# Changing a nanobody against a Geobacillus Asp23 family protein

The target, an Asp23 family protein from Geobacillus: MNTFRYRKRSAVEATLLTIVMMCVRGQTEVALDDCEVFITVAQGGRCRVTVKMSIRYGAPVMEVCRQLQQHIAEEIAAMTPYVAEAVDIVVKRLVMPEKNA

The starting nanobody, numbered sequentially along its chain: QVQLQESGGGLVQAGGSLRLSCAASGRTLSRLADGWFRQAPGKEREFVATILRSTGRTYYTDSVKGRFTISRDNAKNTVYLQMNSLKPDDTAVYYCAATVVIGQTGGSLRTERYWGQGTQVTVSS

Here is the predicted structure of the unmutated complex.
């Protein structure tokens, strides 16, 4: 088992990740503490994005996901020379809508 | 399917201007963004400019900022690239591109990029 980790994230991947996280943080219905983002860059200015996240209970899950997908694709196209050919969202679970300490 | 046709290329002296047009036709699909790319002989195709359909927001590669302007006429379904202060290094075949949403579900969004045939721009000294 390899215990040494060299993760080489290209400047492109880092820029794309920043954009995706900006979009996710803008969604008030998403629980940010367990959000995971995976990005694959392909030749020809193409990328694929997967977001795994939890959504607050009672939110309109399908609409939140559709809006986030669209927003991610738009912001990548507006801020970079890349196009997101795929944006996938995996909803991990629904979380309590109220704050508990 | 979206069909794209560029026009407006040609030969121009350095310092001159050209306006490229990209007319779109075919099936009505949800379009996300339109853009321009260029390819000089012996080089890879490079990004030039993009404009979002939803907001009109634009993005440009550094070498053209301040000289090129992308715009859109929705009534004519046409995207433009106004190229000012042209330099010999701008010589290339210019391609327009459209990014189209080809499917969307609650879990997945898919897009494809469509290309025009290209128009030659040649900038002489």
């Amino acid at each position: 088992m390899n215990t040494f980790r060299y993760r080489k994230r290209s400047a492109v991947e880092a820029t794309l990740l920043t954009i995706v996280m900006m979009c996710v943080r803008g969604q008030t219905e998403v629980a940010l503490d367990d959000c995971e983002v995976f990005i694959t860059v392909a030749q020809g200015g193409r990328c694929r994005v997967t977001v795994k996240m939890s959504i607050r209970y009672g939110a309109p899950v399908m609409e939140v996901c559709r809006q986030l997908q669209q927003h991610i694709a738009e912001e990548i196209a507006a801020m970079t020379p890349y196009v997101a050919e795929a944006v996938d969202i995996v909803v991990k679970r629904l979380v309590m809508p109220e704050k508990n300490a | 399917q979206v069909q794209l046709q560029e026009s407006g290329g040609g030969l121009v002296q350095a310092g001159g201007s050209l306006r490229l047009s990209c007319a779109a036709s075919g099936r009505t699909l949800s379009r996300l963004a339109d853009g321009w790319f260029r390819q000089a002989p012996g080089k890879e195709r490079e990004f030039v400019a993009t404009i979002l359909r939803s907001t009109g927001r634009t993005y440009y590669t550094d070498s053209v900022k301040g000289r090129f302007t992308i715009s859109r006429d929705n009534a004519k379904n046409t995207v433009y690239l106004q190229m000012n202060s042209l330099k010999p290094d701008d010589t290339a075949v210019y391609y327009c591109a459209a990014t189209v949403v080809i499917g969307q579900t609650g879990g997945s969004l898919r897009t494809e990029r469509y290309w025009g045939q290209g128009t030659q721009v040649t900038v002489s000294s």

All complexes here are modelled, and the binding outcomes drawn from them are predictions rather than measurements.

## 1. L109I

L109I likely makes the binder neither tighter nor looser than the starting design, which stays the best design so far. In CDR3, both leucine and isoleucine rest against target Q69 and V87 and hydrogen-bond to V87 backbone to backbone. Isoleucine also reaches target Q70, with no evident benefit.

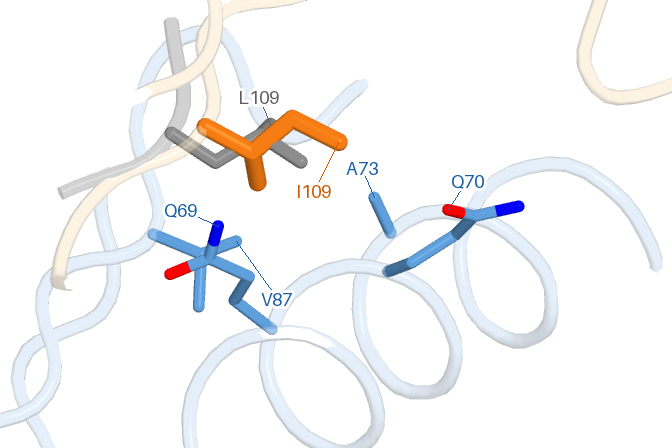
L109I beside target Q69, Q70, A73 and V87, with the old side chain gray, the new one orange and target residues blue. In every panel, a dashed line is a polar contact in that particular model; the discussion ignores those that don't recur across predictions.

## 2. L52Y

Once L52Y is introduced, the nanobody is predicted to become a much weaker binder. The CDR2 leucine lies against target E74, A77 and A78. Tyrosine adds hydrogen bonds to E74 and E75 but leaves A77, and binder S54 loses its bond to E74. The new bonds apparently cannot pay for fitting a bulky ring against this helix.

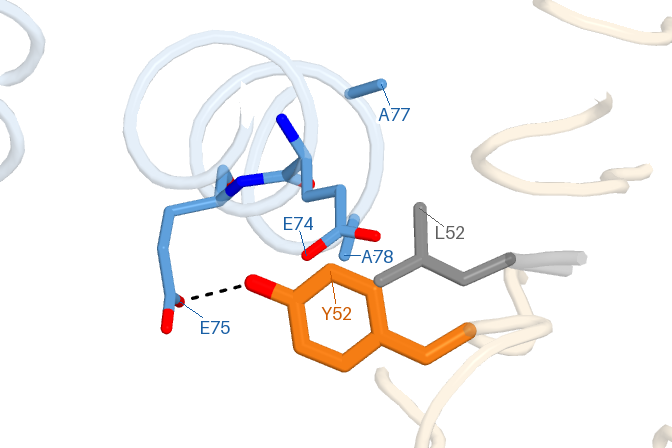
L52Y with target E74, E75, A77 and A78.

## 3. R57K

Versus the best design so far, the R57K variant is probably an equally good binder, and it is not kept. Lysine preserves the positive charge at this CDR2 position and, like arginine, forms a salt bridge with target E75.

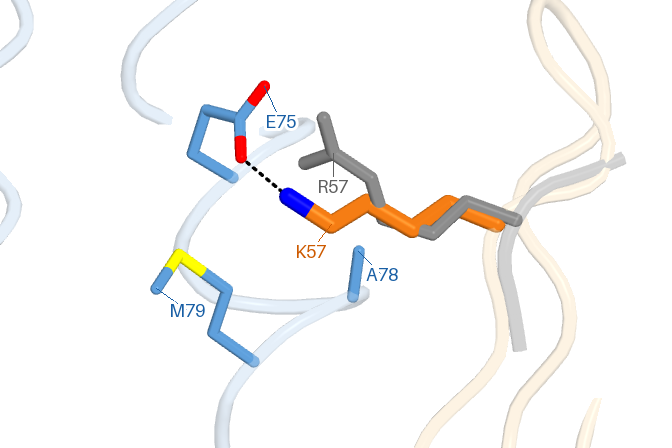
R57K near target E75, A78 and M79.

## 4. L32I, T99V and V101I

With L32I, T99V and V101I, the binder is predicted to outperform the best design so far, and all three changes carry forward. In CDR1, I32 keeps leucine's contacts with target A73 and E74. In CDR3, V99 still meets target V83, with a methyl replacing threonine's hydroxyl. I101 settles against target Q70, which valine only grazed, and binder L109 now reaches Q70 too. Fuller nonpolar packing may explain the gain, though no one change can be credited.

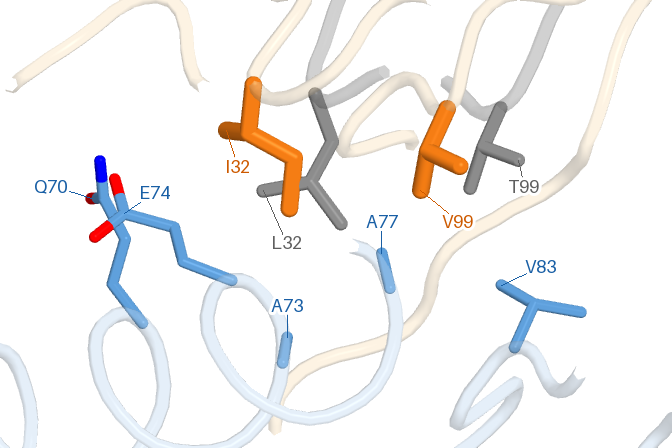
L32I and T99V among target Q70, A73, E74, A77 and V83.

## 5. G107L

G107L likely makes the binder looser than the best design so far. The CDR3 glycine hydrogen-bonds to the backbone of target I89, on a strand. Leucine retains that bond and adds one from its backbone to target Q69, so the contacts do not explain the loss. The loop may need a backbone shape that glycine adopts more easily.

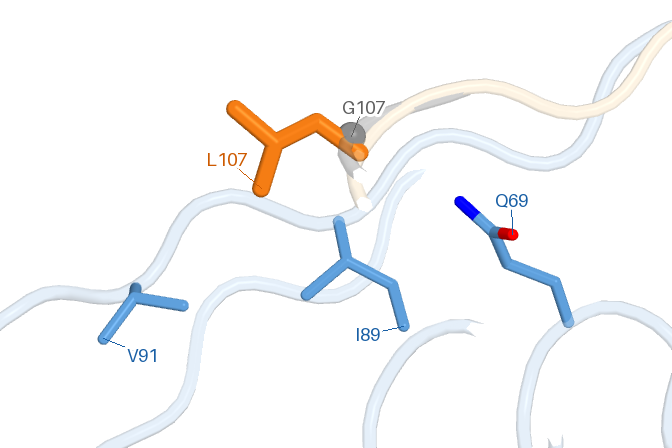
G107L beside target Q69, I89 and V91.

## 6. L52F

Once L52F is introduced, predicted binding becomes much weaker. Leucine fits against target E74 and A78, whereas the phenylalanine variant cannot be placed reliably on the target. Both aromatic residues have now fared badly here, suggesting that the ring, more than tyrosine's hydroxyl, is the problem.

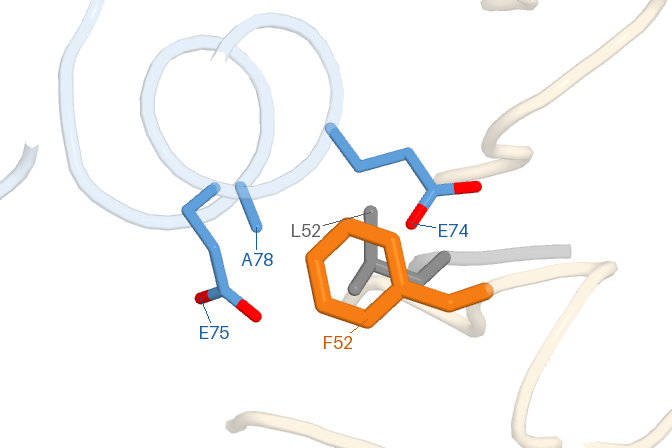
L52F with target E74, E75 and A78.

## 7. G107L, S108T and R113Q

Versus the best design so far, the variant with G107L, S108T and R113Q is probably the weaker binder. L107 bonds as it did in design 5. T108 trades serine's hydrogen bond to target D88 for packing, and adds a backbone bond to target Q69. Q113 loses arginine's bond to the backbone of target P81 and scarcely reaches V83. Binder L109 also leaves target Q70. Since G107L is unfavorable alone, the effect of the other two changes is unclear.

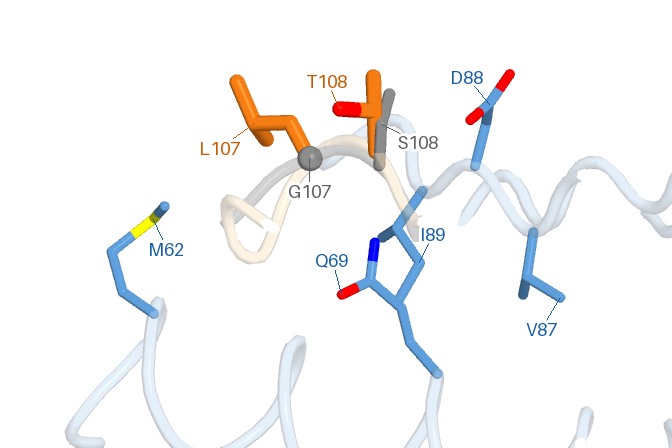
G107L and S108T near target M62, Q69, V87, D88 and I89.

## 8. L52N, R110P and T111L

With L52N, R110P and T111L, the binder is predicted to fall far short of the best design so far. The modelled complex is too uncertain to show new contacts. Previously, L52 lay against target E74 and A78, R110 touched target A86 and formed a salt bridge with D88, and T111 bonded to the backbones of target A84 and E85. Proline lacks both a charge and a backbone NH, so it could disturb pairing with this strand, but any of the three changes may be responsible.

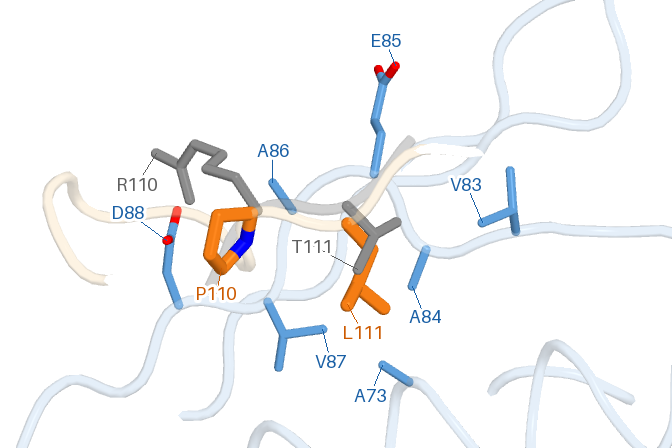
T111L and R110P laid onto the earlier design's pose, along target V83 to D88.

## 9. L52R

L52R likely makes the binder looser than the best design so far. Arginine forms salt bridges with target E74 and E75 but gives up leucine's contact with A78. Exposed salt bridges often gain little because their charges must shed water. Together with the aromatic variants, this suggests that a compact aliphatic fit matters more here than added polar bonds.

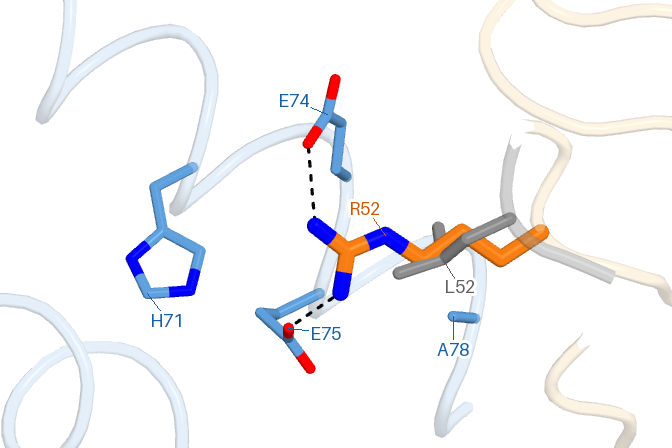
L52R near target H71, E74, E75 and A78.

## 10. L109Y and R113N

Once L109Y and R113N are introduced, the nanobody is expected to bind far more weakly, and its position on the target becomes uncertain. L109 had nestled among target Q69, Q70 and V87, while R113 reached target V83 and the backbone of P81. Tyrosine may be too large for the first site, or asparagine too short for the second.

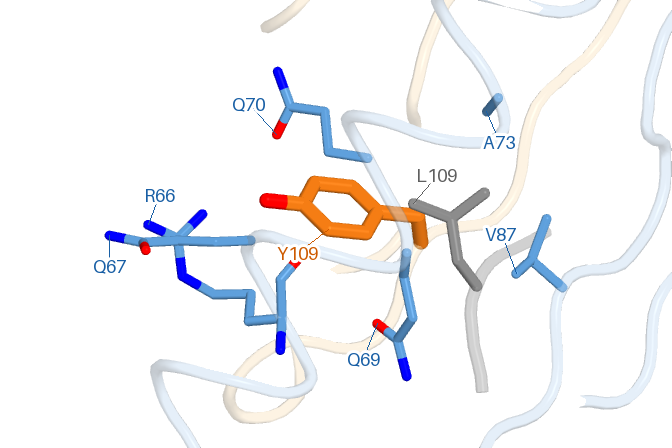
L109Y laid onto the earlier design's pose, near target R66, Q69, Q70, A73 and V87.

## 11. A33V

Versus the best design so far, the A33V variant is probably the stronger binder, and it takes over that place. The CDR1 alanine hardly reaches target A77, while valine contacts E74, A77 and A78. Its two extra methyl groups seem to fill a gap over the helix's small alanines. Elsewhere, binder F37 meets target P81, binder T50 bonds to the backbone of target A78, and binder Y59 bonds to target E75, although binder L109 leaves target Q70.

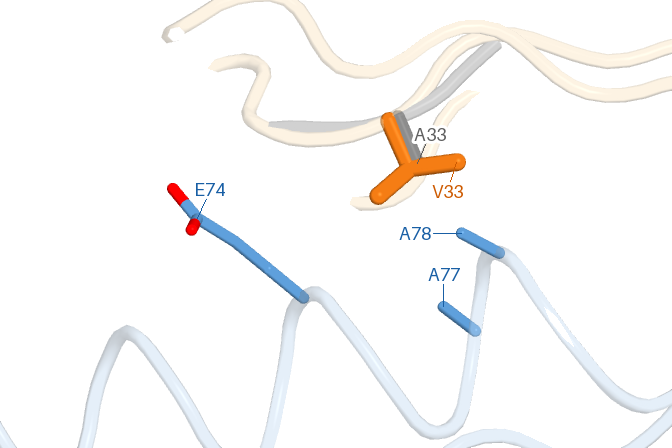
A33V against target E74, A77 and A78.

## 12. V33M, Y59F and G107S

With V33M, Y59F and G107S, the binder is predicted to underperform the best design so far. Of valine's target partners, M33 keeps only A77. In CDR2, F59 still lies on target A78 and M79 but lacks the hydroxyl that bonded to E75. S107 preserves the backbone bond to target I89. Binder V99 loses target A77, and binder R113 loses its bond to the backbone of target Y82. The cost could be shared among the changes.

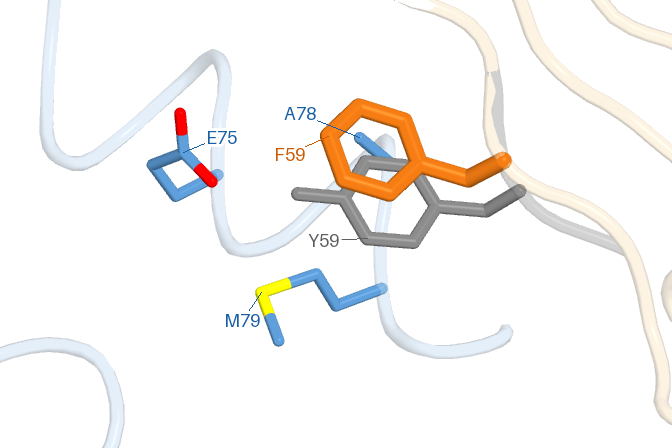
Y59F beside target E75, A78 and M79.

## 13. T55S and R57K

T55S and R57K together likely leave the binder neither tighter nor looser, and they are not kept. Neither residue at CDR2 position 55 makes lasting contact with the target. This time K57 does not sustain the salt bridge to target E75, hinting that the bridge contributes little.

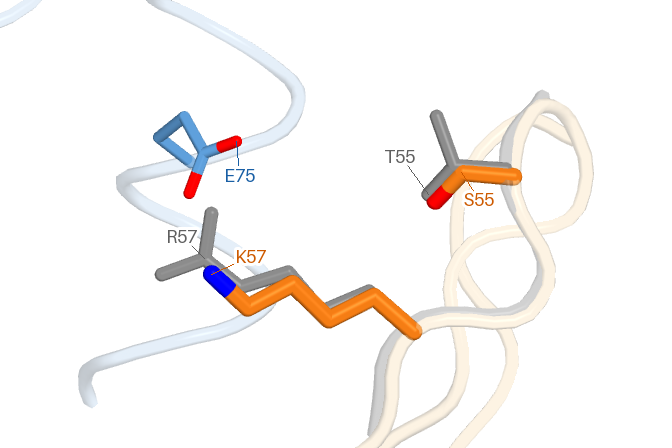
R57K and T55S near target E75.

## 14. V99Q and L109R

Once V99Q and L109R are introduced, the modelled binder becomes weaker. Q99 keeps target V83 but loses A77, while R109 retains leucine's contacts with target Q69 and V87. CDR2 gains contacts with target A77 and A78, but binder I32 loses target A73 and E74, and binder V33 loses E74. Placing polar groups in two nonpolar positions may have shifted the binder along the helix.

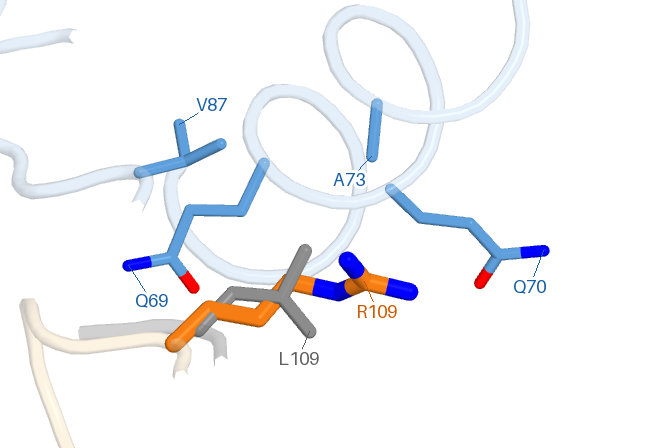
L109R among target Q69, Q70, A73 and V87.

## 15. V33L, T50L and R110Y

Versus the best design so far, the variant with V33L, T50L and R110Y is probably a much weaker binder. Like methionine, L33 touches only target A77. In CDR2, L50 still meets target A78 but cannot bond to its backbone. Y110 stays on target A86 and removes a like-charge approach to target R48, yet forfeits the salt bridge with D88. Binder Q104 gains a bond to target Q70, but binder R57 and Y59 both release target E75, and binder F37 leaves target P81. These scattered losses cannot be pinned on one change.

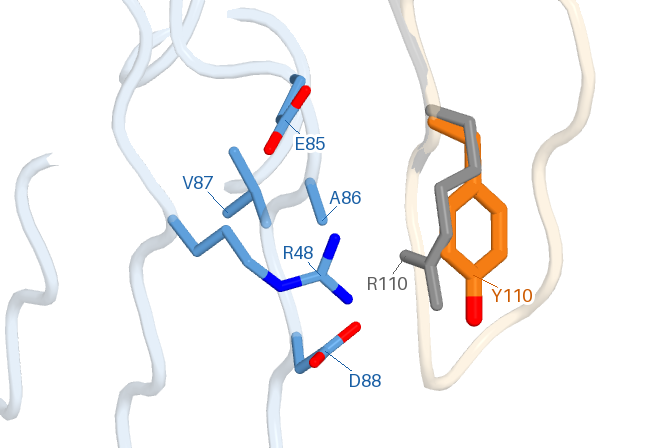
R110Y near target R48, E85, A86, V87 and D88.

## 16. S54R and G106P

With S54R and G106P, the binder is predicted to outperform the best design so far, and both changes carry forward. In CDR2, serine's hydrogen bond to target E74 becomes a salt bridge, with arginine also lying against that residue. In CDR3, P106 keeps the backbone bond to target Q69 and adds contact with target M62. Proline may also hold the loop in a suitable shape. Either change, or both, could supply the gain.

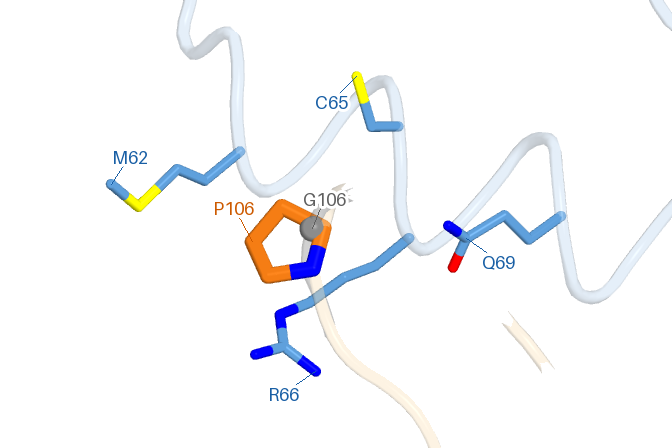
G106P beside target M62, C65, R66 and Q69.

## 17. T50Y and Y59M

T50Y and Y59M together likely make the binder far looser than the best design so far. T50 had touched target A78 and bonded to its backbone, while Y59 covered A78 and target M79 and bonded to E75. Neither replacement stays in contact with the target. Binder I32 also loses target A73, and binder I101 loses target Q70, suggesting that the disruption spreads beyond CDR2.

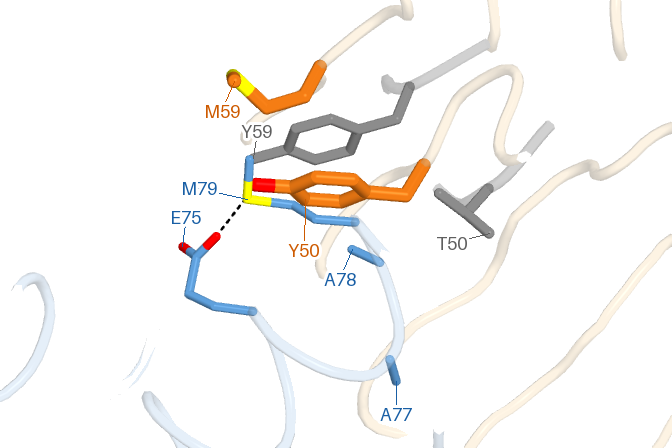
T50Y and Y59M with target E75, A77, A78 and M79.

## 18. R57S

Once R57S is introduced, the binder is predicted to be neither tighter nor weaker, so R57 stays. Serine abandons the salt bridge with target E75, which again appears dispensable. CDR3 contacts also shift: binder Q104 leaves target R66, and the backbones of binder G107 and S108 replace that of P106 in bonding to target Q69.

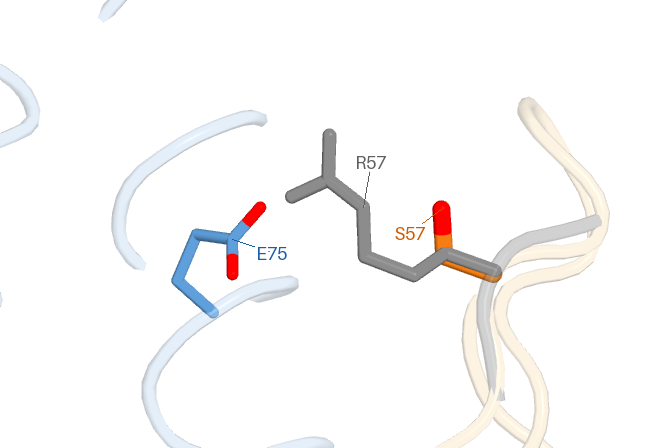
R57S near target E75.

## 19. I32V and I101A

Versus the best design so far, the variant with I32V and I101A is probably the weaker binder. Both side chains shrink: V32 keeps target E74 but loses A73, and A101 no longer reaches target Q70. Binder L109 also loses its packing against target V87. The interface seems to need the larger side chain at one or both positions.

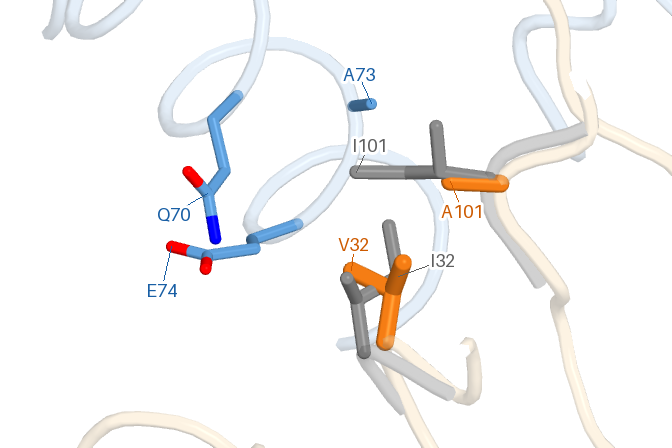
I32V and I101A near target Q70, A73 and E74.

## The final design and what the target wants

Design 16 is the best overall. It carries L32I, A33V, S54R, T99V, V101I and G106P, and is predicted to bind far better than the starting nanobody, with a confidently modelled interface.

Its sequence: QVQLQESGGGLVQAGGSLRLSCAASGRTLSRIVDGWFRQAPGKEREFVATILRRTGRTYYTDSVKGRFTISRDNAKNTVYLQMNSLKPDDTAVYYCAAVVIIGQTPGSLRTERYWGQGTQVTVSS

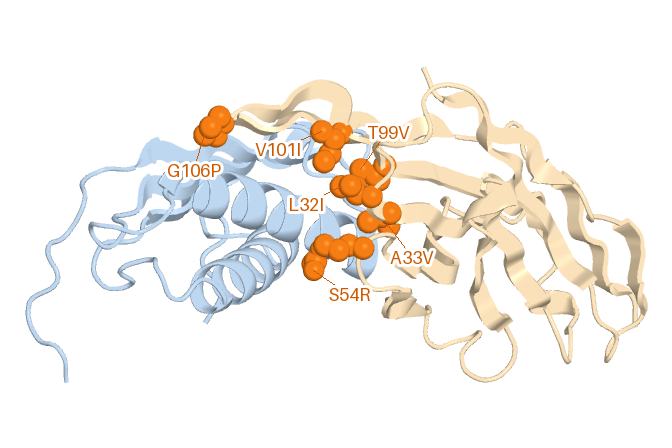
The whole final complex, with the target pale blue, the binder pale orange and side chains that differ from the start as orange spheres.

The predictions favor closely fitted aliphatic side chains along the target helix from Q70 to A78. The clearest cases are valine at binder position 33 and leucine at 52, each tested through single changes. Binder I32, V99 and I101 extend this surface, while T50 and Y59 combine packing around target A78 with hydrogen bonds, though these five were only changed in combination.

The modelled interface also relies on CDR3 pairing with the target backbone, through binder G107, L109 and T111 against target I89, V87 and E85. Glycine is favored at 107, and leucine or isoleucine suits 109. Binder S108 and R110 engage target D88, and binder R113 reaches the target's P81 to V83 loop.

Charge appears to matter only selectively. Binder R54, paired with target E74, is favored together with P106 against target M62, whereas the salt bridge from binder position 57 is expendable. The predictions argue against aromatic residues or arginine at 52 and leucine at 107. More tentatively, they disfavor longer side chains at 33, bulky ones at 50, and shrinking 32 and 101 together.